Single substitutions in a minibinder against a type I restriction-modification specificity protein

The binder covers a target surface made of a helix rich in hydrophobic side chains, the loop leading into it, and an exposed strand near the C-terminus. The target is a type I restriction modification DNA specificity domain-containing protein from the Terrabacteria group, and the binder is an 82-residue minibinder.

Target sequence: MGELGSTYSGLSGKSKNDFGHGHAKFITYMNVYSNPISSKEMVENVELDAKQNQVEKGDVFFTTSSETPDEVGMSSVWTYSEDNIYLNSFCFAWRPTKYLFDNNFLAYTLRSPFLRRSLNLLAQGISRYNISKQKLMKENIFVPILDEQIKIGNFMKYFDDLIAANQCQQKLIKNGAFINSINRVKFTNST

Starting binder sequence: SDDDENRRERSRSATLRNPKGNSYHVEIEFNVKKSASEDEVEELERLADEALELIGEFLNSDDPEEQERLIEEWGEVFRKLQ

Backbone model:
């Protein structure tokens, strides 16, 4: 991974008074943790700071700590072309080499069971688990040709959208009965 | 949580081959009511196998119109799994 791009850190040297106002925005920790593809809405206001790293389209964010080893190194792909966007201080970013990856493919492959298992083994701590940027960037990922990445990415995005719509419908249908079918699709390289 | 008390996990899987040389292990996971009959479980497994077949056809298609039709057919099978 590290040879396929560069890394940068999120916001640094900020206090509570720097947040909740200003004309810039930052991508929250929960945005990164929860969303394989970042949400445009899960951002918060912050003062503009020319000394901080700005987010660009195609950037990948990783969480660095969690209460469990299963949840460190959660990834999120930023697909938007907005100026004055920063990353929260509990994440780091990986900026892939241009034209090498499909964004949807990255969003789902970086959350694959194979990589998650490897990241779990790299996590260290007692009450909170951490993963170093350097160790995460040594992980290998499967990189099929771009046409195949696009097919897989489009399918996984379509599937994820169907799951979200079904969950909303289930909440609306309920009076004491749950439809207990949850569908997941996982792609794993079979070599 | 509610998922643990009322559900059983099931999965279906297949190895899907791309003519360009890649192989993918694809797994569809779904939950079934603990009260589901054997016939209901078998129907859900059949639908999951149909969904796997459609994914394979999609990965092997180079025609955008065929790809769109296959996604729509897959969506119809997915809705039956609900």

In the starting model, the binder's second strand pairs with the target's backbone between S181 and S190. The two binder helices lie against target residues K151, F155, Y158, F159 and L162, while binder Y24 sits among target F142, E148, I152 and F187. All structures and changes in binding described here are computed predictions, with none measured in the laboratory. Each trial makes one substitution in the parent, meaning the best design so far.

1. K33L replaces a lysine on the binder's second strand that only grazes target F178 and N180. The substitution is predicted to be neutral, and the parent stands. Leucine finds no lasting partner and the binder shifts, gaining a contact between its F58 and target F155 but losing backbone pairing with target T188 and S190, along with the packing of its Y24 against target F142.

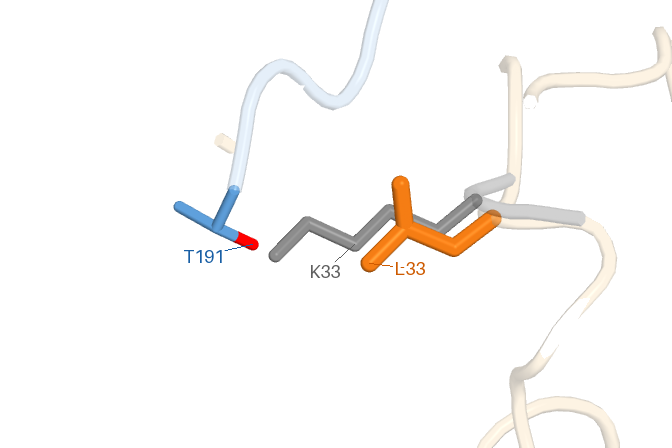
K33L near target T191, with the parent superimposed on the new pose, the old side chain in gray, the new one in orange and the target residue in blue. The close-ups each come from a single predicted structure, whose polar contacts are dashed; only those that persist from model to model count as bonds in the text.

2. H25S alters a second-strand residue whose backbone pairs with that of target T188. The predicted effect is neutral, so the substitution is not kept. The variant cannot be placed reliably on the target, which leaves it unclear whether the pairing survives.

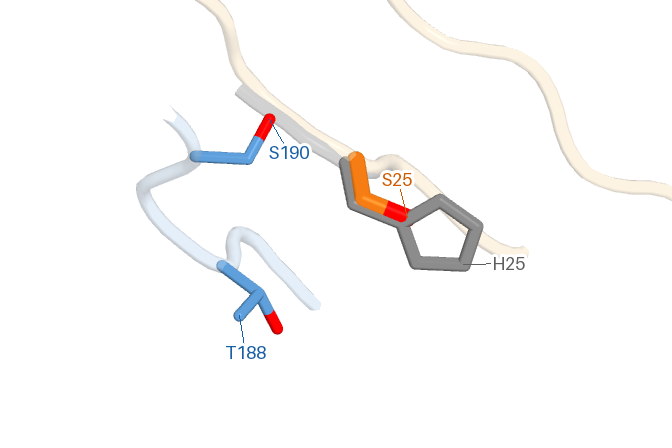
H25S with target T188 and S190.

3. I55K puts a charged side chain in the binder's first helix, where isoleucine rests against target F155 and F187. This is predicted to be deleterious, and isoleucine stays. No dependable binding geometry emerges. A likely cause is the cost of burying a charge between two phenylalanines, which offer no acidic partner.

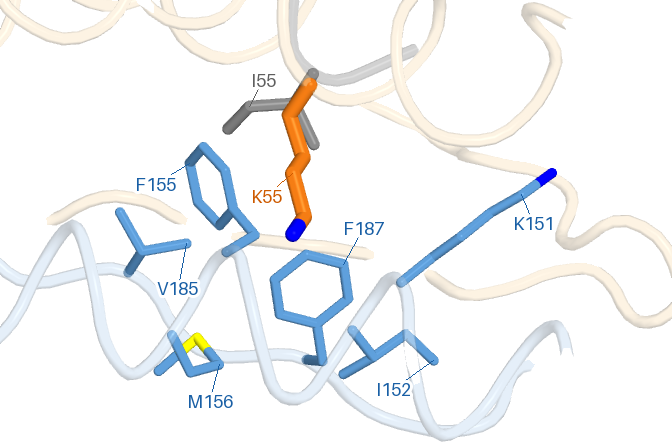
I55K superimposed on the parent's pose, with target residues including I152, F155 and F187.

4. N31A shortens a second-strand residue that shares a backbone hydrogen bond with target S181. The change is predicted to be deleterious and is dropped. The variant's placement is uncertain, and since alanine can make the same backbone bond, the contacts do not explain the loss.

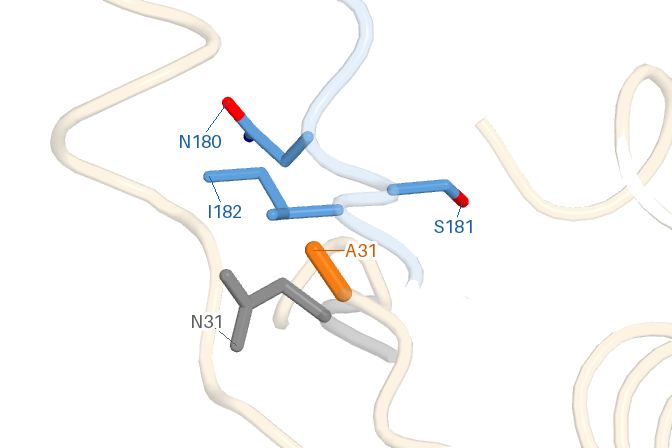
N31A superimposed on the parent's pose, beside target N180, S181 and I182.

5. N18T changes a residue on the binder's first strand that hydrogen-bonds to target E148. It is predicted to be strongly beneficial, and the variant becomes the parent. Threonine keeps the bond and also packs against E148. Nearby, binder K20, S23 and Y24 gain contacts with target I145, S190 and N189, respectively, although binder Q82 stops packing against target N166. The β-branched threonine favors strand geometry and may steady this end of the sheet.

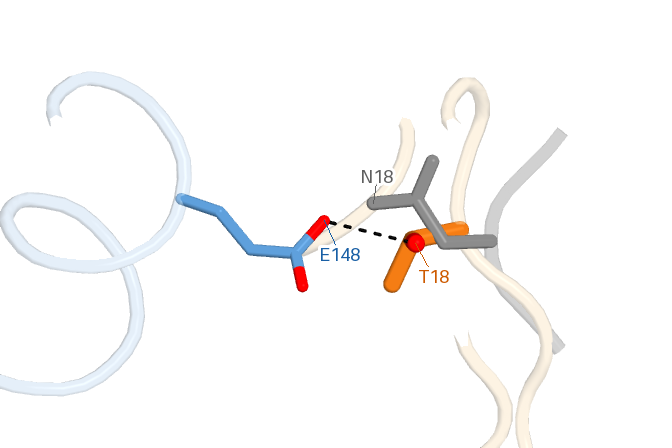
N18T with target E148.

6. E29Y replaces a second-strand glutamate that pairs with the backbone of target N183 and R184 and forms salt bridges with R184 and K186. The prediction is deleterious, and glutamate is retained. Tyrosine keeps the backbone bond to R184, lies against both basic residues and hydrogen-bonds to K186, but the salt bridges disappear, as does some packing by binder Y24 and W74. Complementary charge probably suits this basic patch better than aromatic surface.

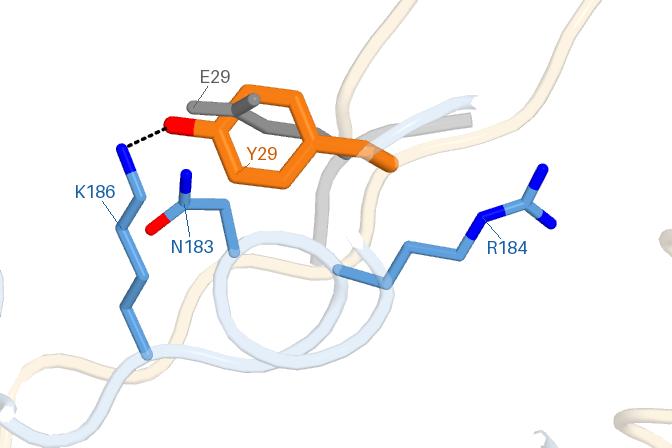
E29Y with target N183, R184 and K186.

7. F58Y adds a hydroxyl to a ring in the binder's first helix that lies against target K151 and F155. Predicted to be beneficial, it joins N18T in the parent. Tyrosine preserves both contacts and adds a hydrogen bond to the backbone of K151, while binder Y24 loses touch with target N189. The gain plausibly comes from adding a polar anchor without giving up the ring.

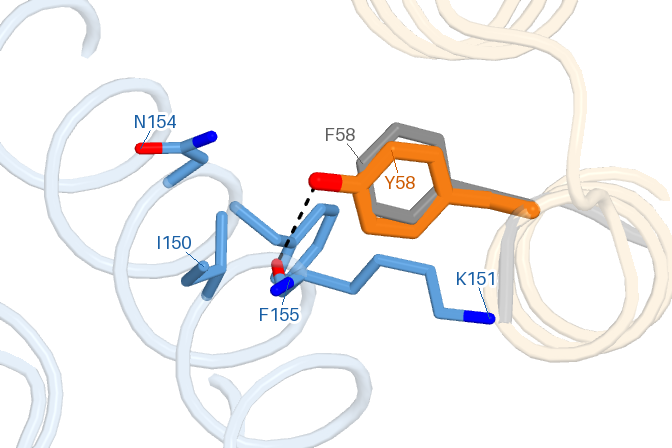
F58Y with target I150, K151, N154 and F155.

8. Y58Q exchanges that tyrosine, with its backbone bond to target K151 and its packing against K151 and F155, for a flexible amide. The exchange is predicted to be deleterious, leaving the parent unchanged. Glutamine still bonds to the K151 backbone but makes neither packing contact, which suggests that the hydrogen bond cannot stand in for the ring.

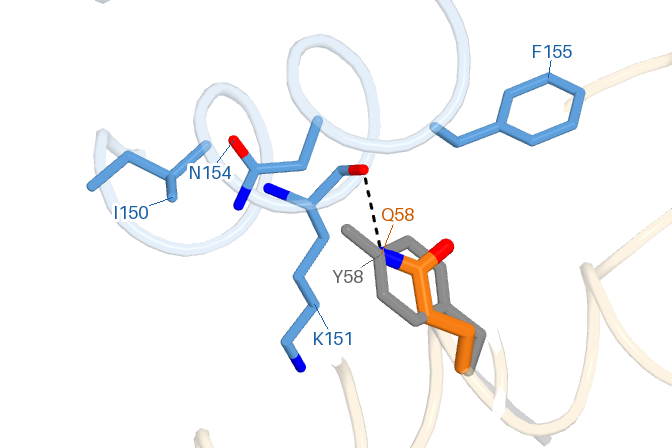
Y58Q beside target I150, K151, N154 and F155.

9. Y58K places a positive charge at the same site, where the parent's tyrosine contacts target K151 and F155. Here the predicted effect is strongly deleterious, and tyrosine remains. Lysine touches F155 but loses both the hydrogen bond and the packing with K151. Repulsion between the two lysines may explain why the penalty exceeds that of glutamine.

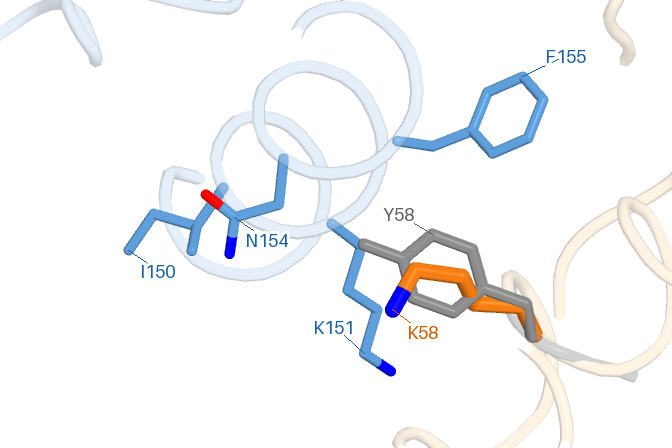
Y58K among target I150, K151, N154 and F155.

10. I71R lengthens a side chain in the binder's second helix that touches target Y158. It is predicted to be neutral and is not carried forward. Arginine reaches target N154 and F155 as well as Y158, while binder Y24 loses contact with target F187. The gains and the loss may offset each other.

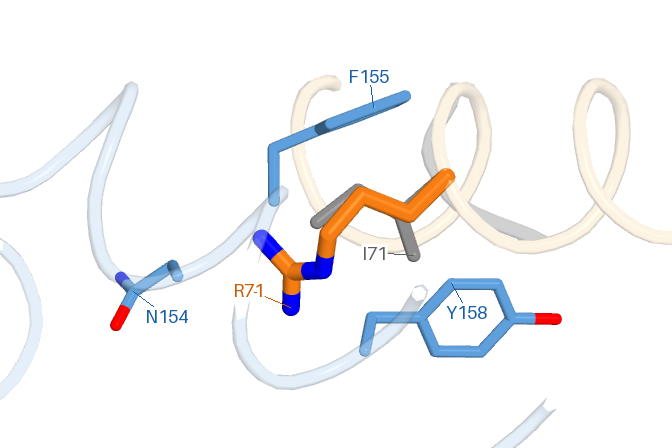
I71R with target N154, F155 and Y158.

11. E27D shortens an acidic second-strand residue whose backbone pairs with target K186. With a neutral prediction, the parent keeps glutamate. Aspartate maintains the pairing, and new hydrogen bonds from binder N31 and Q82 to target N180 and S181 bring no evident advantage. The tolerance probably reflects the preservation of both the charge and the main-chain contact.

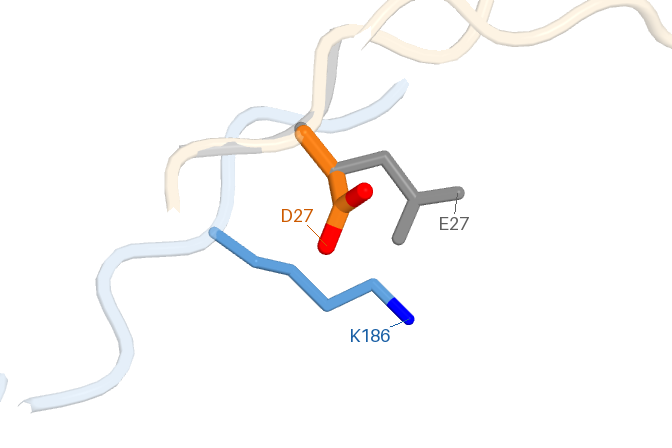
E27D with target K186.

12. K20S trims a binder loop residue that leans on target I145. This substitution is predicted to be beneficial and enters the parent alongside N18T and F58Y. Serine keeps the I145 contact and hydrogen-bonds to target E148. Farther away, binder I71 and F78 gain contacts, while I28, E29 and W74 lose some. The new bond may help, but so may removing a long, flexible lysine, and this trial does not separate the two.

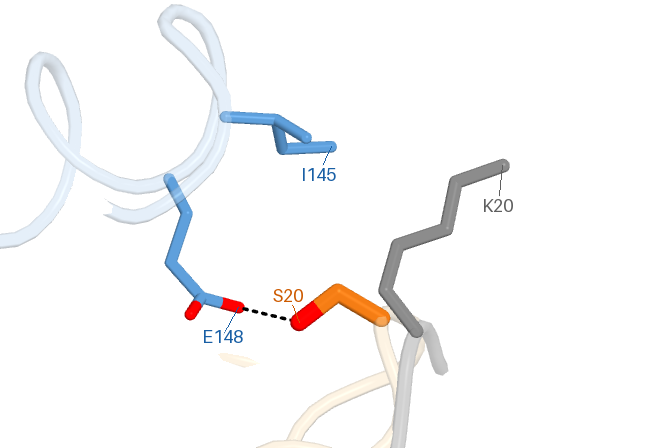
K20S with target I145 and E148.

13. N31I introduces a branched hydrophobic residue where the current parent's asparagine only brushes target residues N180 to N183. The outcome is predicted to be neutral, and asparagine stays. Isoleucine settles against target I182, but packing at this edge of the interface appears to add little.

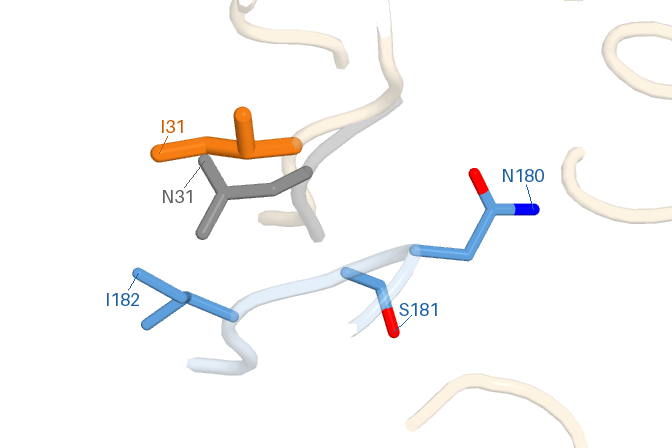
N31I with target N180, S181 and I182.

14. G75F adds a large ring to the binder's second helix, at a glycine that scarcely reaches target Y158 and L162. The addition is predicted to be deleterious and is discarded. Phenylalanine contacts L162, and binder D62 gains a salt bridge with target K151. However, binder Q67, W74 and F78 lose their packing against target K151, Y158 and L162, respectively. The ring probably crowds neighbors that already cover this surface.

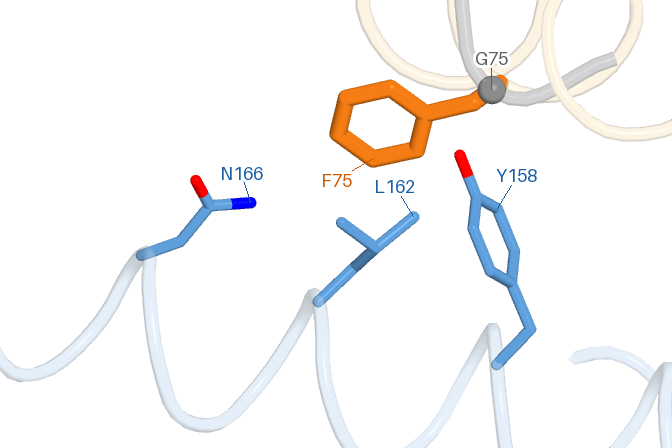
G75F with target Y158, L162 and N166.

15. S20H enlarges the binder loop serine that touches target I145 and hydrogen-bonds to E148. The change is predicted to be neutral, so serine is kept. Histidine lies against both residues without that bond, and binder E29 and N31 regain backbone pairing with the target. The serine bond therefore seems dispensable, and the earlier gain may owe more to the removal of lysine.

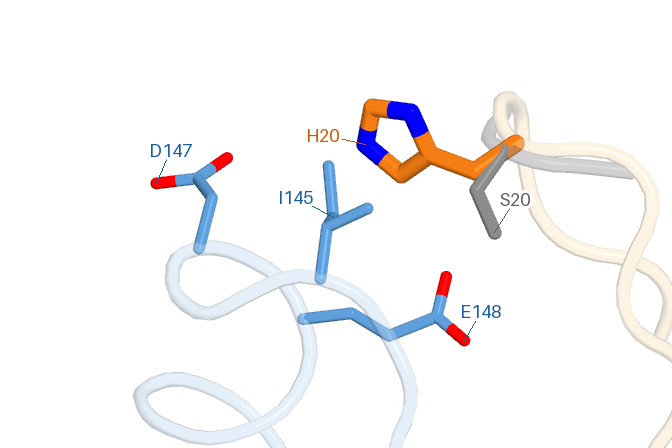
S20H with target I145, D147 and E148.

16. W74F reduces an aromatic side chain in the binder's second helix that contacts target F155, Y158, F159 and V185. The smaller ring is predicted to be neutral and is not adopted. It retains F155 and F159 and trades Y158 and V185 for L162. Either aromatic residue seems able to cover this hydrophobic patch.

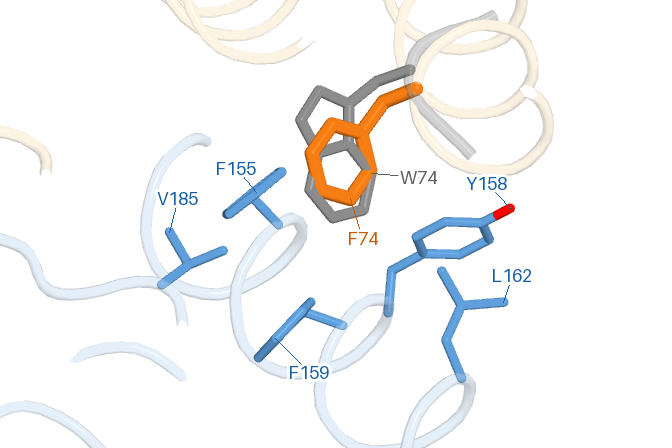
W74F with target F155, Y158, F159, L162 and V185.

17. L59K replaces a leucine near the end of the binder's first helix, whose backbone hydrogen-bonds to target K151. A strongly deleterious effect is predicted, and the parent stands. The variant has no well-defined position on the target. One possibility is that a positive charge is poorly accommodated beside target K151 and the hydrophobic I152 and F187.

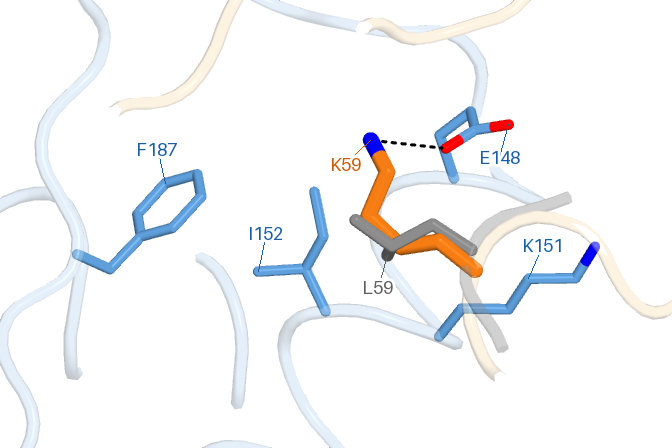
L59K with target E148, K151, I152 and F187.

18. L59Y puts an aromatic ring in place of the same leucine, with its backbone bond to target K151. It too is predicted to be strongly deleterious, and leucine is retained. Tyrosine keeps the bond and packs against target K151, I152 and F187, while binder Q67 and F78 lose contact with target K151 and N183. The contacts alone do not explain so large a penalty. Taken with the lysine result, it suggests that leucine's size and nonpolar character help to position the helix.

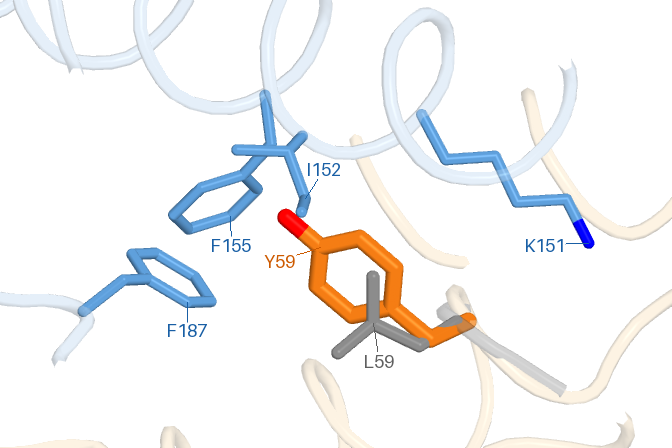
L59Y with target K151, I152, F155 and F187.

The best design is N18T/K20S/F58Y, reached in trial 12. Its interface is modelled with confidence, and the combined substitutions are predicted to be strongly beneficial relative to the start.

Final binder sequence: SDDDENRRERSRSATLRTPSGNSYHVEIEFNVKKSASEDEVEELERLADEALELIGEYLNSDDPEEQERLIEEWGEVFRKLQ

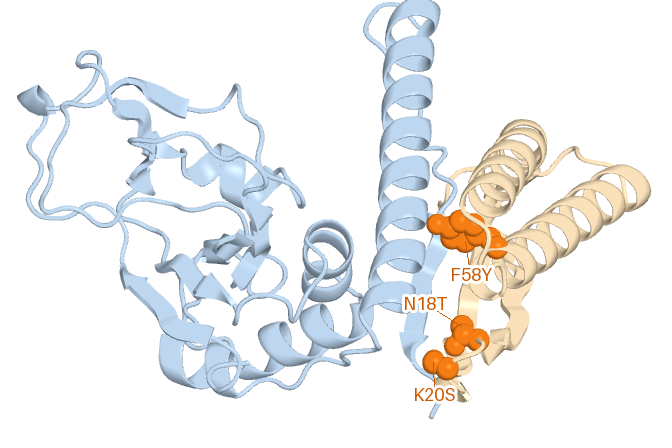
The final complex, with the target in pale blue, the binder in pale orange and the side chains of N18T/K20S/F58Y as orange spheres.

The predictions favor a binder that pairs with the target's exposed strand through the backbones of its residues 23, 25, 27 and 29, with an acidic side chain at 29 facing target R184 and K186. They also favor hydrogen-bond donors around target E148, supplied here by binder T18, S20, N22 and Y24. Threonine at 18 gives the largest predicted gain, and serine or histidine appears preferable to lysine at 20.

Against the target helix and F187, the favored binder side chains are largely hydrophobic: isoleucine at 55, leucine at 59, and tryptophan or phenylalanine at 74, with the untested F78 covering target F159, L162 and I163. Position 58 does best with tyrosine, which combines ring packing with a bond to the target backbone. The predictions disfavor lysine at binder positions 55, 58 and 59, a bulky ring at 59 or 75, tyrosine at 29 and, for unclear reasons, alanine at 31. Extra contacts alone, as seen at 31, 59 and 71, do not ensure better predicted binding.